Engineer: The target is a DUF1579 domain-containing protein from Hyphomicrobiales: MKRLALLVPVIAMVTLTAQPSRANEGVFLRSLAGAWAGTGTVKVRTDARPIKVRCRFESTANTSSLDLNGKCTGLILISRAINSHLVSGGHSRYTGTYTGAGTGVAGLMGTRRGDAIYLEVRWAKNVNGDRSAQMILQKIGDDGLKLSTKDVDPKSGKLVTTSEINLRRSAPR

The starting design is a 66-residue minibinder: DPDAEVTEDKLEAMRDPGELARFVEIALRREGWNEDFALSLLDVLDYFGANIEVAKAAVERVKAEQ

Here is the predicted structure of the unmutated complex.
Amino acid sequence: MKRLALLVPVIAMVTLTAQPSRANEGVFLRSLAGAWAGTGTVKVRTDARPIKVRCRFESTANTSSLDLNGKCTGLILISRAINSHLVSGGHSRYTGTYTGAGTGVAGLMGTRRGDAIYLEVRWAKNVNGDRSAQMILQKIGDDGLKLSTKDVDPKSGKLVTTSEINLRRSAPR
Amino acid sequence: DPDAEVTEDKLEAMRDPGELARFVEIALRREGWNEDFALSLLDVLDYFGANIEVAKAAVERVKAEQ
């Protein structure tokens, strides 16, 4: 009784989780490839005024990875380069790196659920103690992409959206 | 180049008060006077460690021209 039950459930679970997940991730990542442009808002701190930004990104993908690189400009003249690299680890899990201008390299870790990748951001060791934020990369139909970040406001303890960038497919520059 | 975009790294390096004041005045004049924009510019400059008193004085000079 125990021997038969263990063999059947284990085999079924392994076959369901291993192969379809890998194929789905490659299709999803390739669906994000191309040129993107749009606008959004950014707060430099959880308690700062939002600033309007205009952004352009280029993404490249293969079967297991995505590079998303771009630039956002706000306040007429102030720009920030943004570079990210995501690697699928199977079972919809992701690891990667994120770099903003002059901030060092942050680690990314999370999972995809549906059309969105939910990521924890761990900042570089330039600040004592662990510092984290949330990042969401969400595909919206064939031609939409939303990037957002959330961080905890230290005064209120509440989760605050610190960026939201709404992108559409654009012509390559 | 007066039209060139300024990276955040350059804002941290902008030590010359005259250069910072000109940057603030150029940005405000290109936008057209807008108090929310001016306050947001000060928030960003403060965040990146710019000399905020120089930046505030530049904001007040442009405001006074209105």

Where does it sit?

Analyst: Along target residues L75 to R80, a largely hydrophobic loop and strand, and against a neighbouring stretch bearing R45, R49 and I51. All structures and binding effects here are computed predictions, not laboratory measurements.

Engineer: Binder R30, in helix 2, rests against target I76 and L77. Which direction does binding move with R30K?

Analyst: Nowhere; predicted binding stays about flat. Lysine keeps only the I76 contact, so reaching L77 from here seems dispensable. The start remains the current lead.

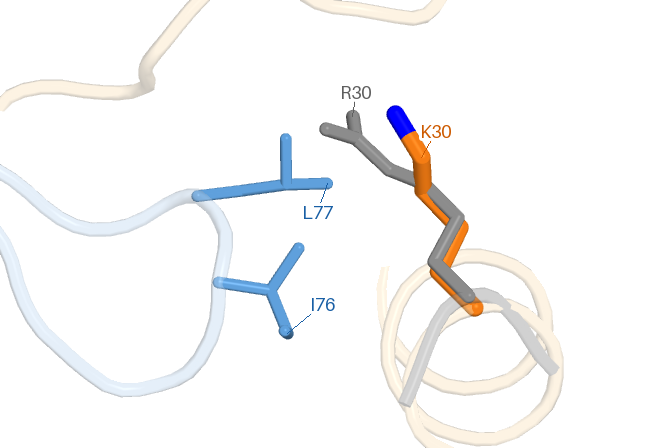
R30K is shown by target I76 and L77, with the old side chain gray, the new one orange and target residues blue. Only one of the repeated predictions is pictured each time, with dashes for its possible hydrogen bonds; a bond that most other predictions lack is treated as absent in the text.

Engineer: Binder D43, in helix 3, salt-bridges target R49 and hydrogen-bonds to its backbone. Would you keep D43Y or drop it?

Analyst: Either way; modelled binding hardly shifts, so D43 stays. Tyrosine leans on target V44 and A48, perhaps offsetting the lost polar bonds.

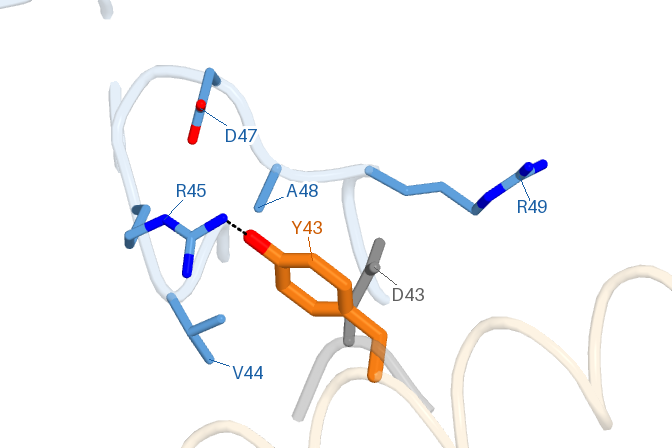
D43Y is shown with target V44, R45, D47, A48 and R49.

Engineer: In helix 3, binder F37 touches target L75 and I76, L39 touches target R49, and V44 touches target I51 and L75. Does F37V/L39W/V44M compromise binding?

Analyst: Yes, predicted binding falls sharply. The binder has no reliable placement, so no single mutation can be blamed.

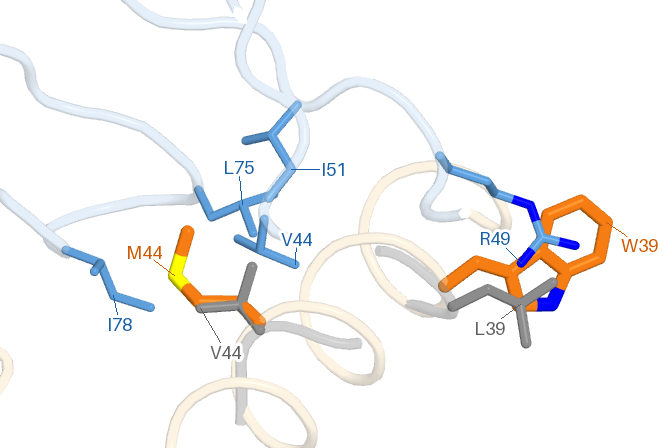
V44M and L39W are shown with target V44, R49, I51, L75 and I78.

Engineer: Binder E8 bonds with the target's S79 backbone and R80, while T7 grazes target S79 and S40 skims the target around I51. Does T7I/E8Q/S40L gain or lose affinity?

Analyst: It loses much of its predicted affinity, with no dependable pose. Removing E8's charge may contribute, but this design doesn't isolate that.

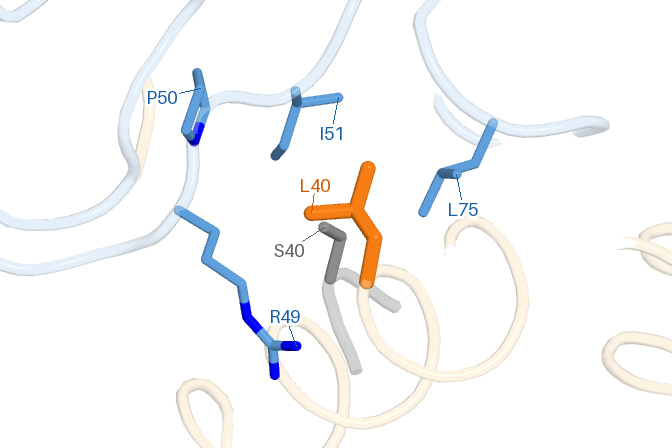
S40L is shown with target R49, P50, I51 and L75.

Engineer: Binder loop residue E5 salt-bridges target K71, hydrogen-bonds to T73 and touches S79. What happens with E5I?

Analyst: Predicted binding likely stays put. Isoleucine merely brushes target L77, suggesting those polar contacts add little overall. E5 stays.

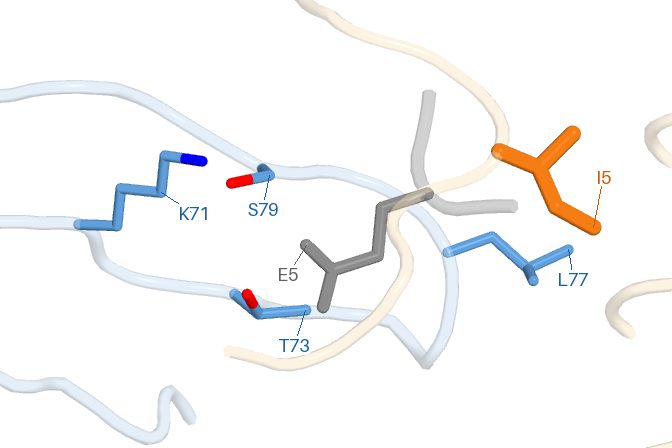
E5I is shown with target K71, T73, L77 and S79.

Engineer: Binder F48, in helix 3, just grazes target R80. Should F48L count as a gain of binding?

Analyst: Yes, it gains in the prediction and becomes the current lead. Leucine makes no lasting target contact; binder E5 picks up target L77, and binder V44 leaves target I51. These contacts don't explain the gain.

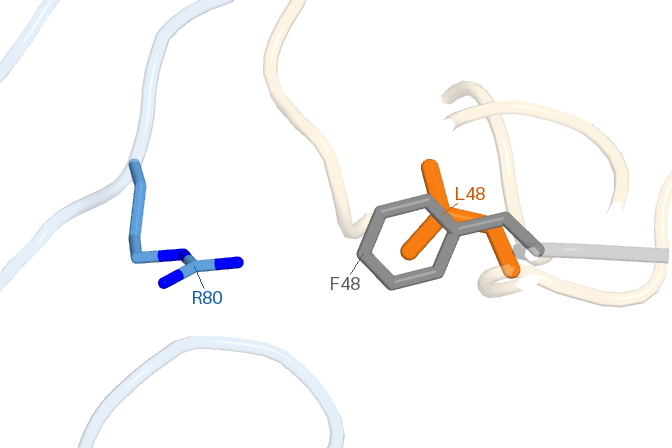
F48L is shown with target R80.

Engineer: Binder D9 has no stable contact; in helix 2, F23 lies against target L77 and I78, and A27 brushes L77. Which way does binding move with D9G/F23I/A27T?

Analyst: Downward, as modelled, and the pose shifts. I23 only grazes target I76, T27 rests on it, and binder E5 loses target K71 and T73 as binder D3 takes up K71. The mutations' effects can't be separated.

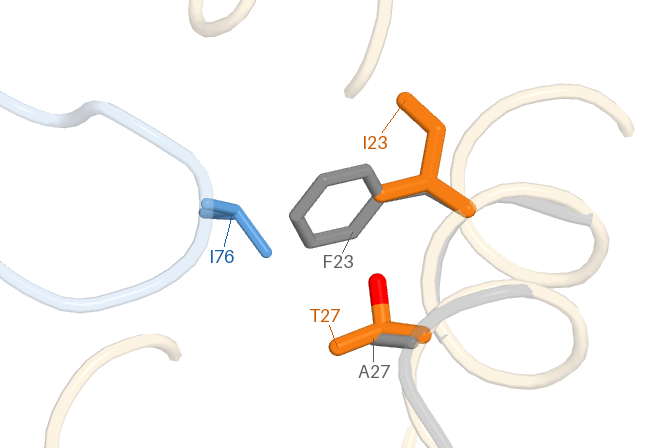
F23I and A27T are shown by target I76, with the old binder laid onto the new pose.

Engineer: Binder A4 and A27 skim target L77, and binder V44 contacts target L75. Keep A4M/A27I/V44M or drop it?

Analyst: Drop it; predicted binding suffers badly, and no trustworthy pose emerges. Three larger side chains might crowd the interface.

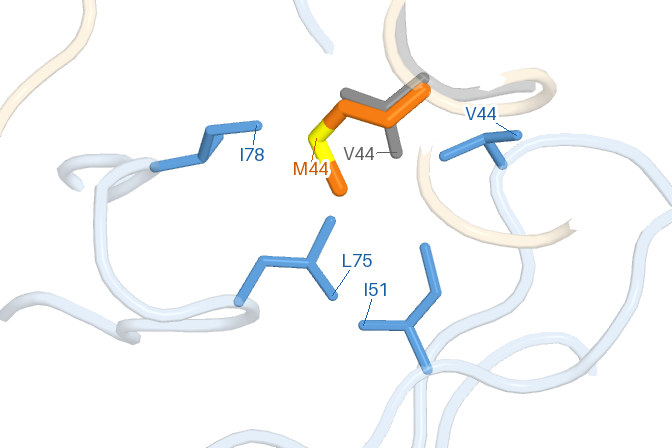
V44M is shown with target V44, I51, L75 and I78.

Engineer: Binder F37 covers target L75 and I76, L41 also meets L75, and D46 grazes target R45. Does F37W/L41V/D46Y compromise binding?

Analyst: Yes, severely in the prediction, leaving the placement uncertain. Reshaping two side chains around target L75 may spoil the fit, though neither is tested alone.

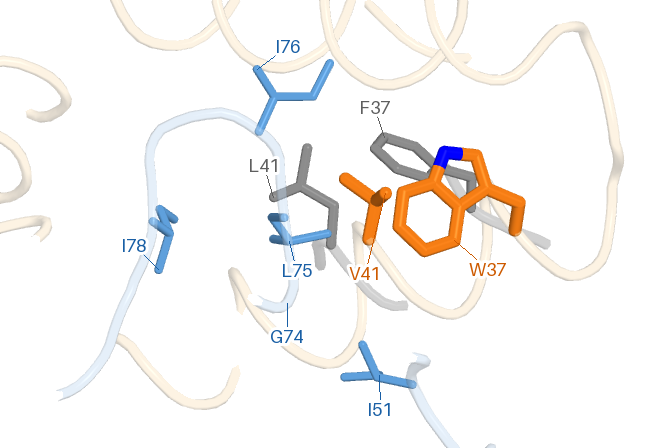
F37W and L41V are shown with target I51, G74, L75, I76 and I78.

Engineer: Binder E8, in helix 1, pairs backbones with target S79 and salt-bridges R80. Does E8R gain or lose affinity?

Analyst: It loses a great deal of computed affinity. Arginine reaches target G102 but puts a positive charge beside R80, probably turning attraction into repulsion. The backbone bond disappears too.

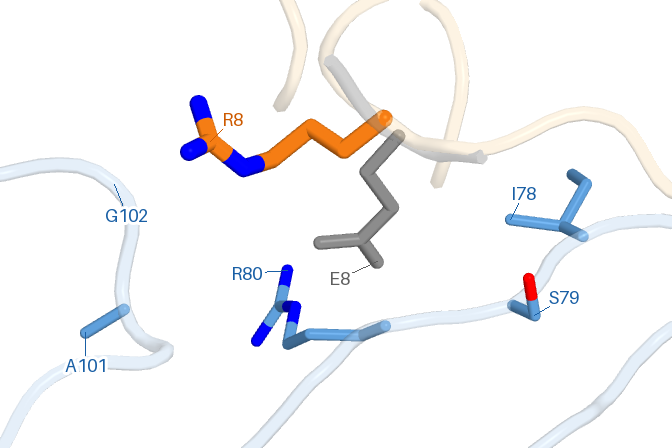
E8R is shown with target I78, S79, R80, A101 and G102.

Engineer: Binder L39 leans on target R49. What happens with L39M?

Analyst: Binding is expected to stay put. Methionine, similarly sized and hydrophobic, makes the same contact. L39 stays.

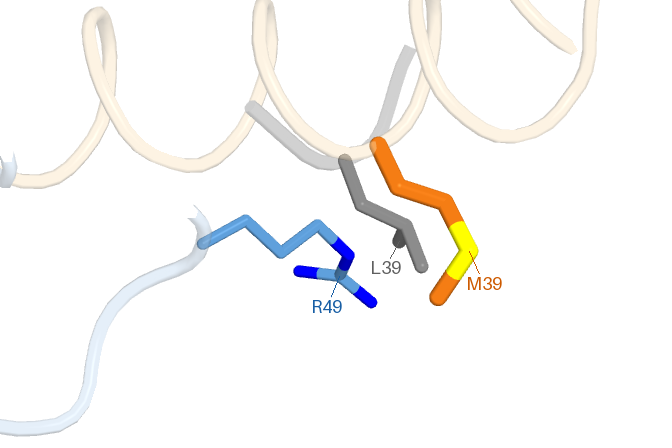
L39M is shown with target R49.

Engineer: In the current lead, A27 brushes target L77, D43 salt-bridges target R45 and R49, and I52, in helix 4, has no lasting contact. Is A27S/D43E/I52Q a gain-of-binding design?

Analyst: Yes, predicted binding improves, and all three carry forward. S27 still brushes L77 and Q52 stays uninvolved. E43 meets target A48 and hydrogen-bonds to R49's backbone, while binder V44 regains target I51. Glutamate's longer reach may help, but its share isn't isolated.

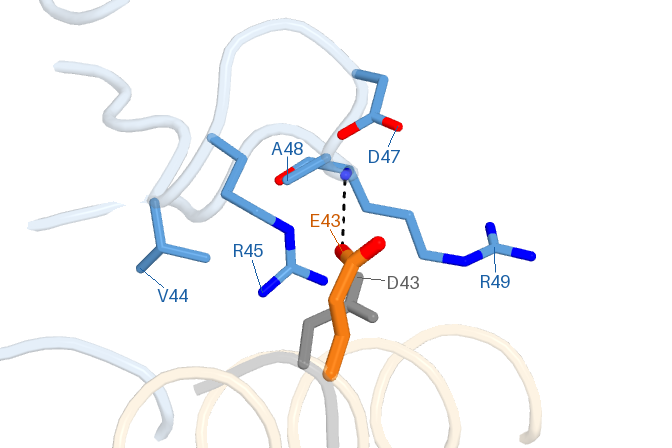
D43E is shown with target V44, R45, D47, A48 and R49.

Engineer: Binder E43 holds those contacts, A4 skims target L77, and D1 has no regular partner. Which direction does binding move with D1L/A4K/E43Q?

Analyst: Downward, by prediction. Q43 keeps both contacts and also lies against target R49, so the contacts don't explain it. All three mutations make the binder less negative, which may suit this arginine-rich site poorly.

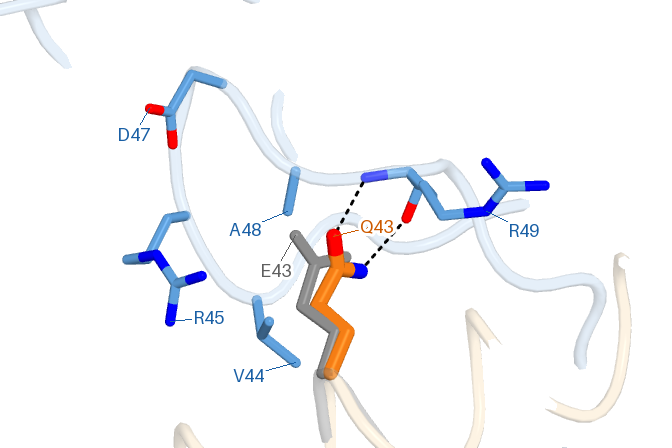
E43Q is shown with target V44, R45, D47, A48 and R49.

Engineer: Binder L41, in helix 3, now only grazes target L75 and I78. Keep L41F or drop it?

Analyst: Drop it; modelled binding suffers. Phenylalanine contacts both more fully, but binder R30 loses target L77. The ring's bulk may disturb the surrounding fit.

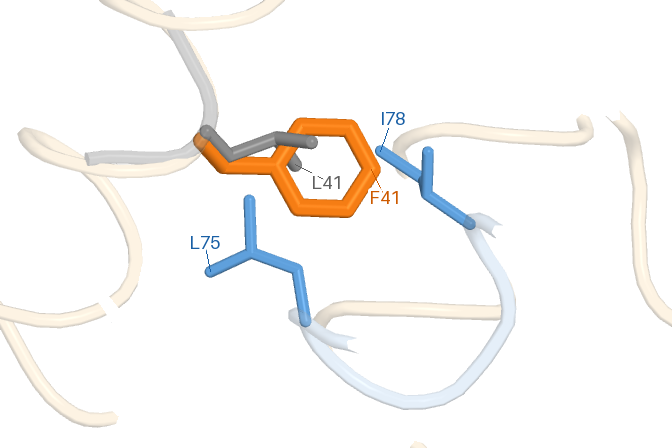
L41F is shown with target L75 and I78.

Engineer: Binder E12, in helix 1, has no consistent target contact. Does E12R compromise binding?

Analyst: No, it's a predicted improvement and becomes the current lead. Arginine hydrogen-bonds to the backbone of target A101, plausibly because it is a long donor, which glutamate isn't.

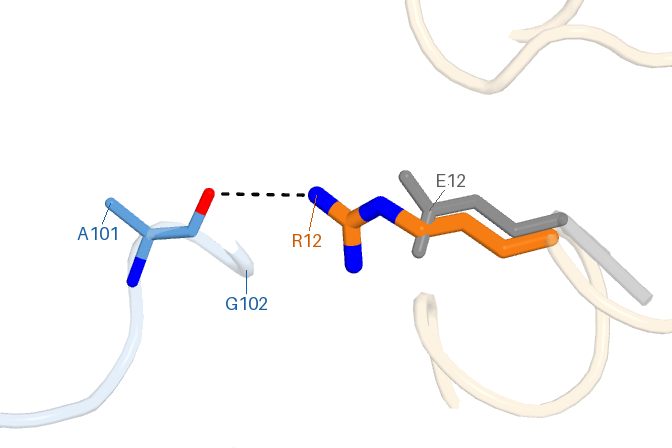
E12R is shown with target A101 and G102.

Engineer: Binder A4 brushes target L77, L11 sits on target I78, and R30 spans target I76 and L77. Does A4L/L11A/R30E gain or lose affinity?

Analyst: Predicted affinity drops steeply. L4 and A11 make no stable contact, and E30 scarcely reaches I76. Uncovering this hydrophobic stretch is a likely cause, though individual shares are unknown.

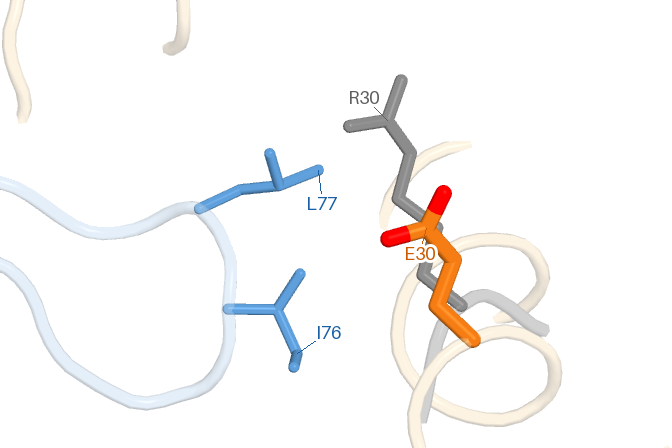
R30E is shown with target I76 and L77.

Engineer: Binder R30 touches target I76 and L77, E31 grazes I76, and binder V44 nestles among target V44, I51 and L75. What happens with R30W/E31Y/V44Y?

Analyst: Computed binding likely goes far down. W30 leaves the target, Y31 rests on I76, and Y44 trades target I51 for I78. Binder R12 also loses its bond to target A101. Three aromatics together may be too bulky.

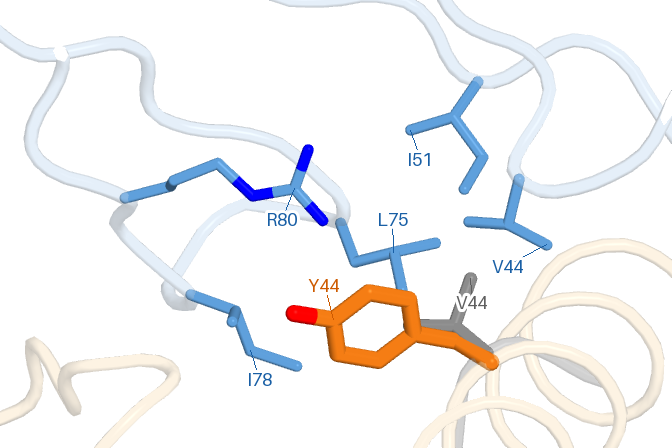
V44Y is shown with target V44, I51, L75, I78 and R80.

Engineer: With R12 present, binder E8 still holds target S79 and R80. Should E8R count as a gain in this setting?

Analyst: No, the predicted loss is large. Arginine again faces R80's like charge, while binder L11 loses target I78 and R12 loses target A101. Repulsion would fit both E8R designs.

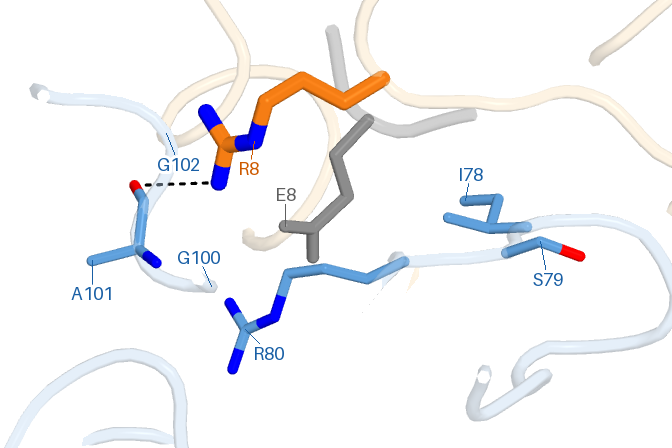
E8R is shown with target I78, S79, R80, G100, A101 and G102.

Engineer: Binder F23 lies against target L77 and I78. Which direction does binding move with F23V?

Analyst: Upward in the prediction, making it the current lead. Valine keeps L77, binder V6 settles onto L77 and I78, and binder E5 hydrogen-bonds to target S79, though R30 leaves L77. A smaller side chain may let the binder's opening loop approach. Isoleucine appears here in a poorer design, but alongside two other mutations.

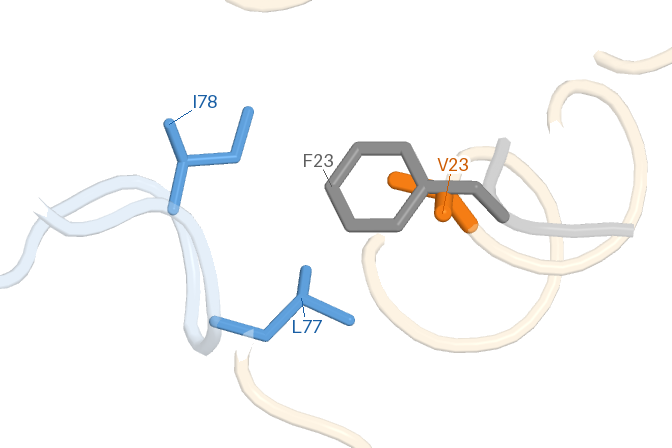
F23V is shown with target L77 and I78.

Engineer: Which design is best overall?

Analyst: The one carrying E12R/F23V/A27S/D43E/F48L/I52Q, predicted to bind far better than the start: DPDAEVTEDKLRAMRDPGELARVVEISLRREGWNEDFALSLLEVLDYLGANQEVAKAAVERVKAEQ

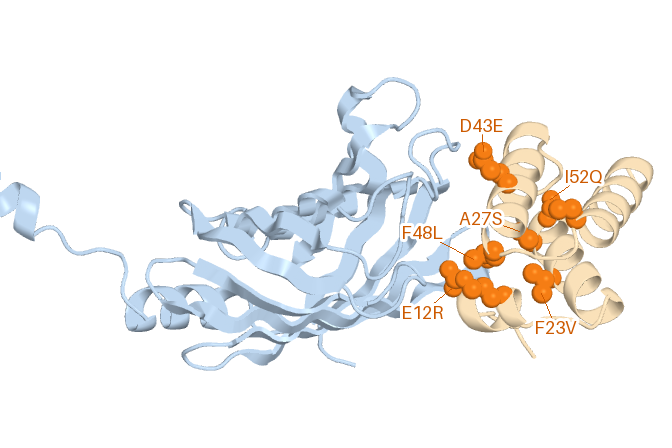
The final complex shows the target in pale blue, the binder in pale orange, and side chains differing from the start as orange spheres.

Engineer: What does this target want from a binder?

Analyst: The predictions favor backbone pairing of binder V6 and E8 with the target's L77 to S79 strand, an acid at binder position 8 facing target R80, and arginine at 12 reaching target A101. They favor hydrophobic cover for target I51 and L75 to I78 from binder L11, V23, F37, L41 and V44, with a long side chain at 30.

Leucine is preferred over phenylalanine at 48, for unclear reasons. Glutamate at 43, bridging to target R45 in the final model, and serine at 27, bonding to target L75's backbone, are supported only together with Q52. Binder positions 5 and 39 tolerate the single swaps tried.

The predictions argue against a positive charge at 8, phenylalanine at 41, and reshaping several hydrophobic contacts at once.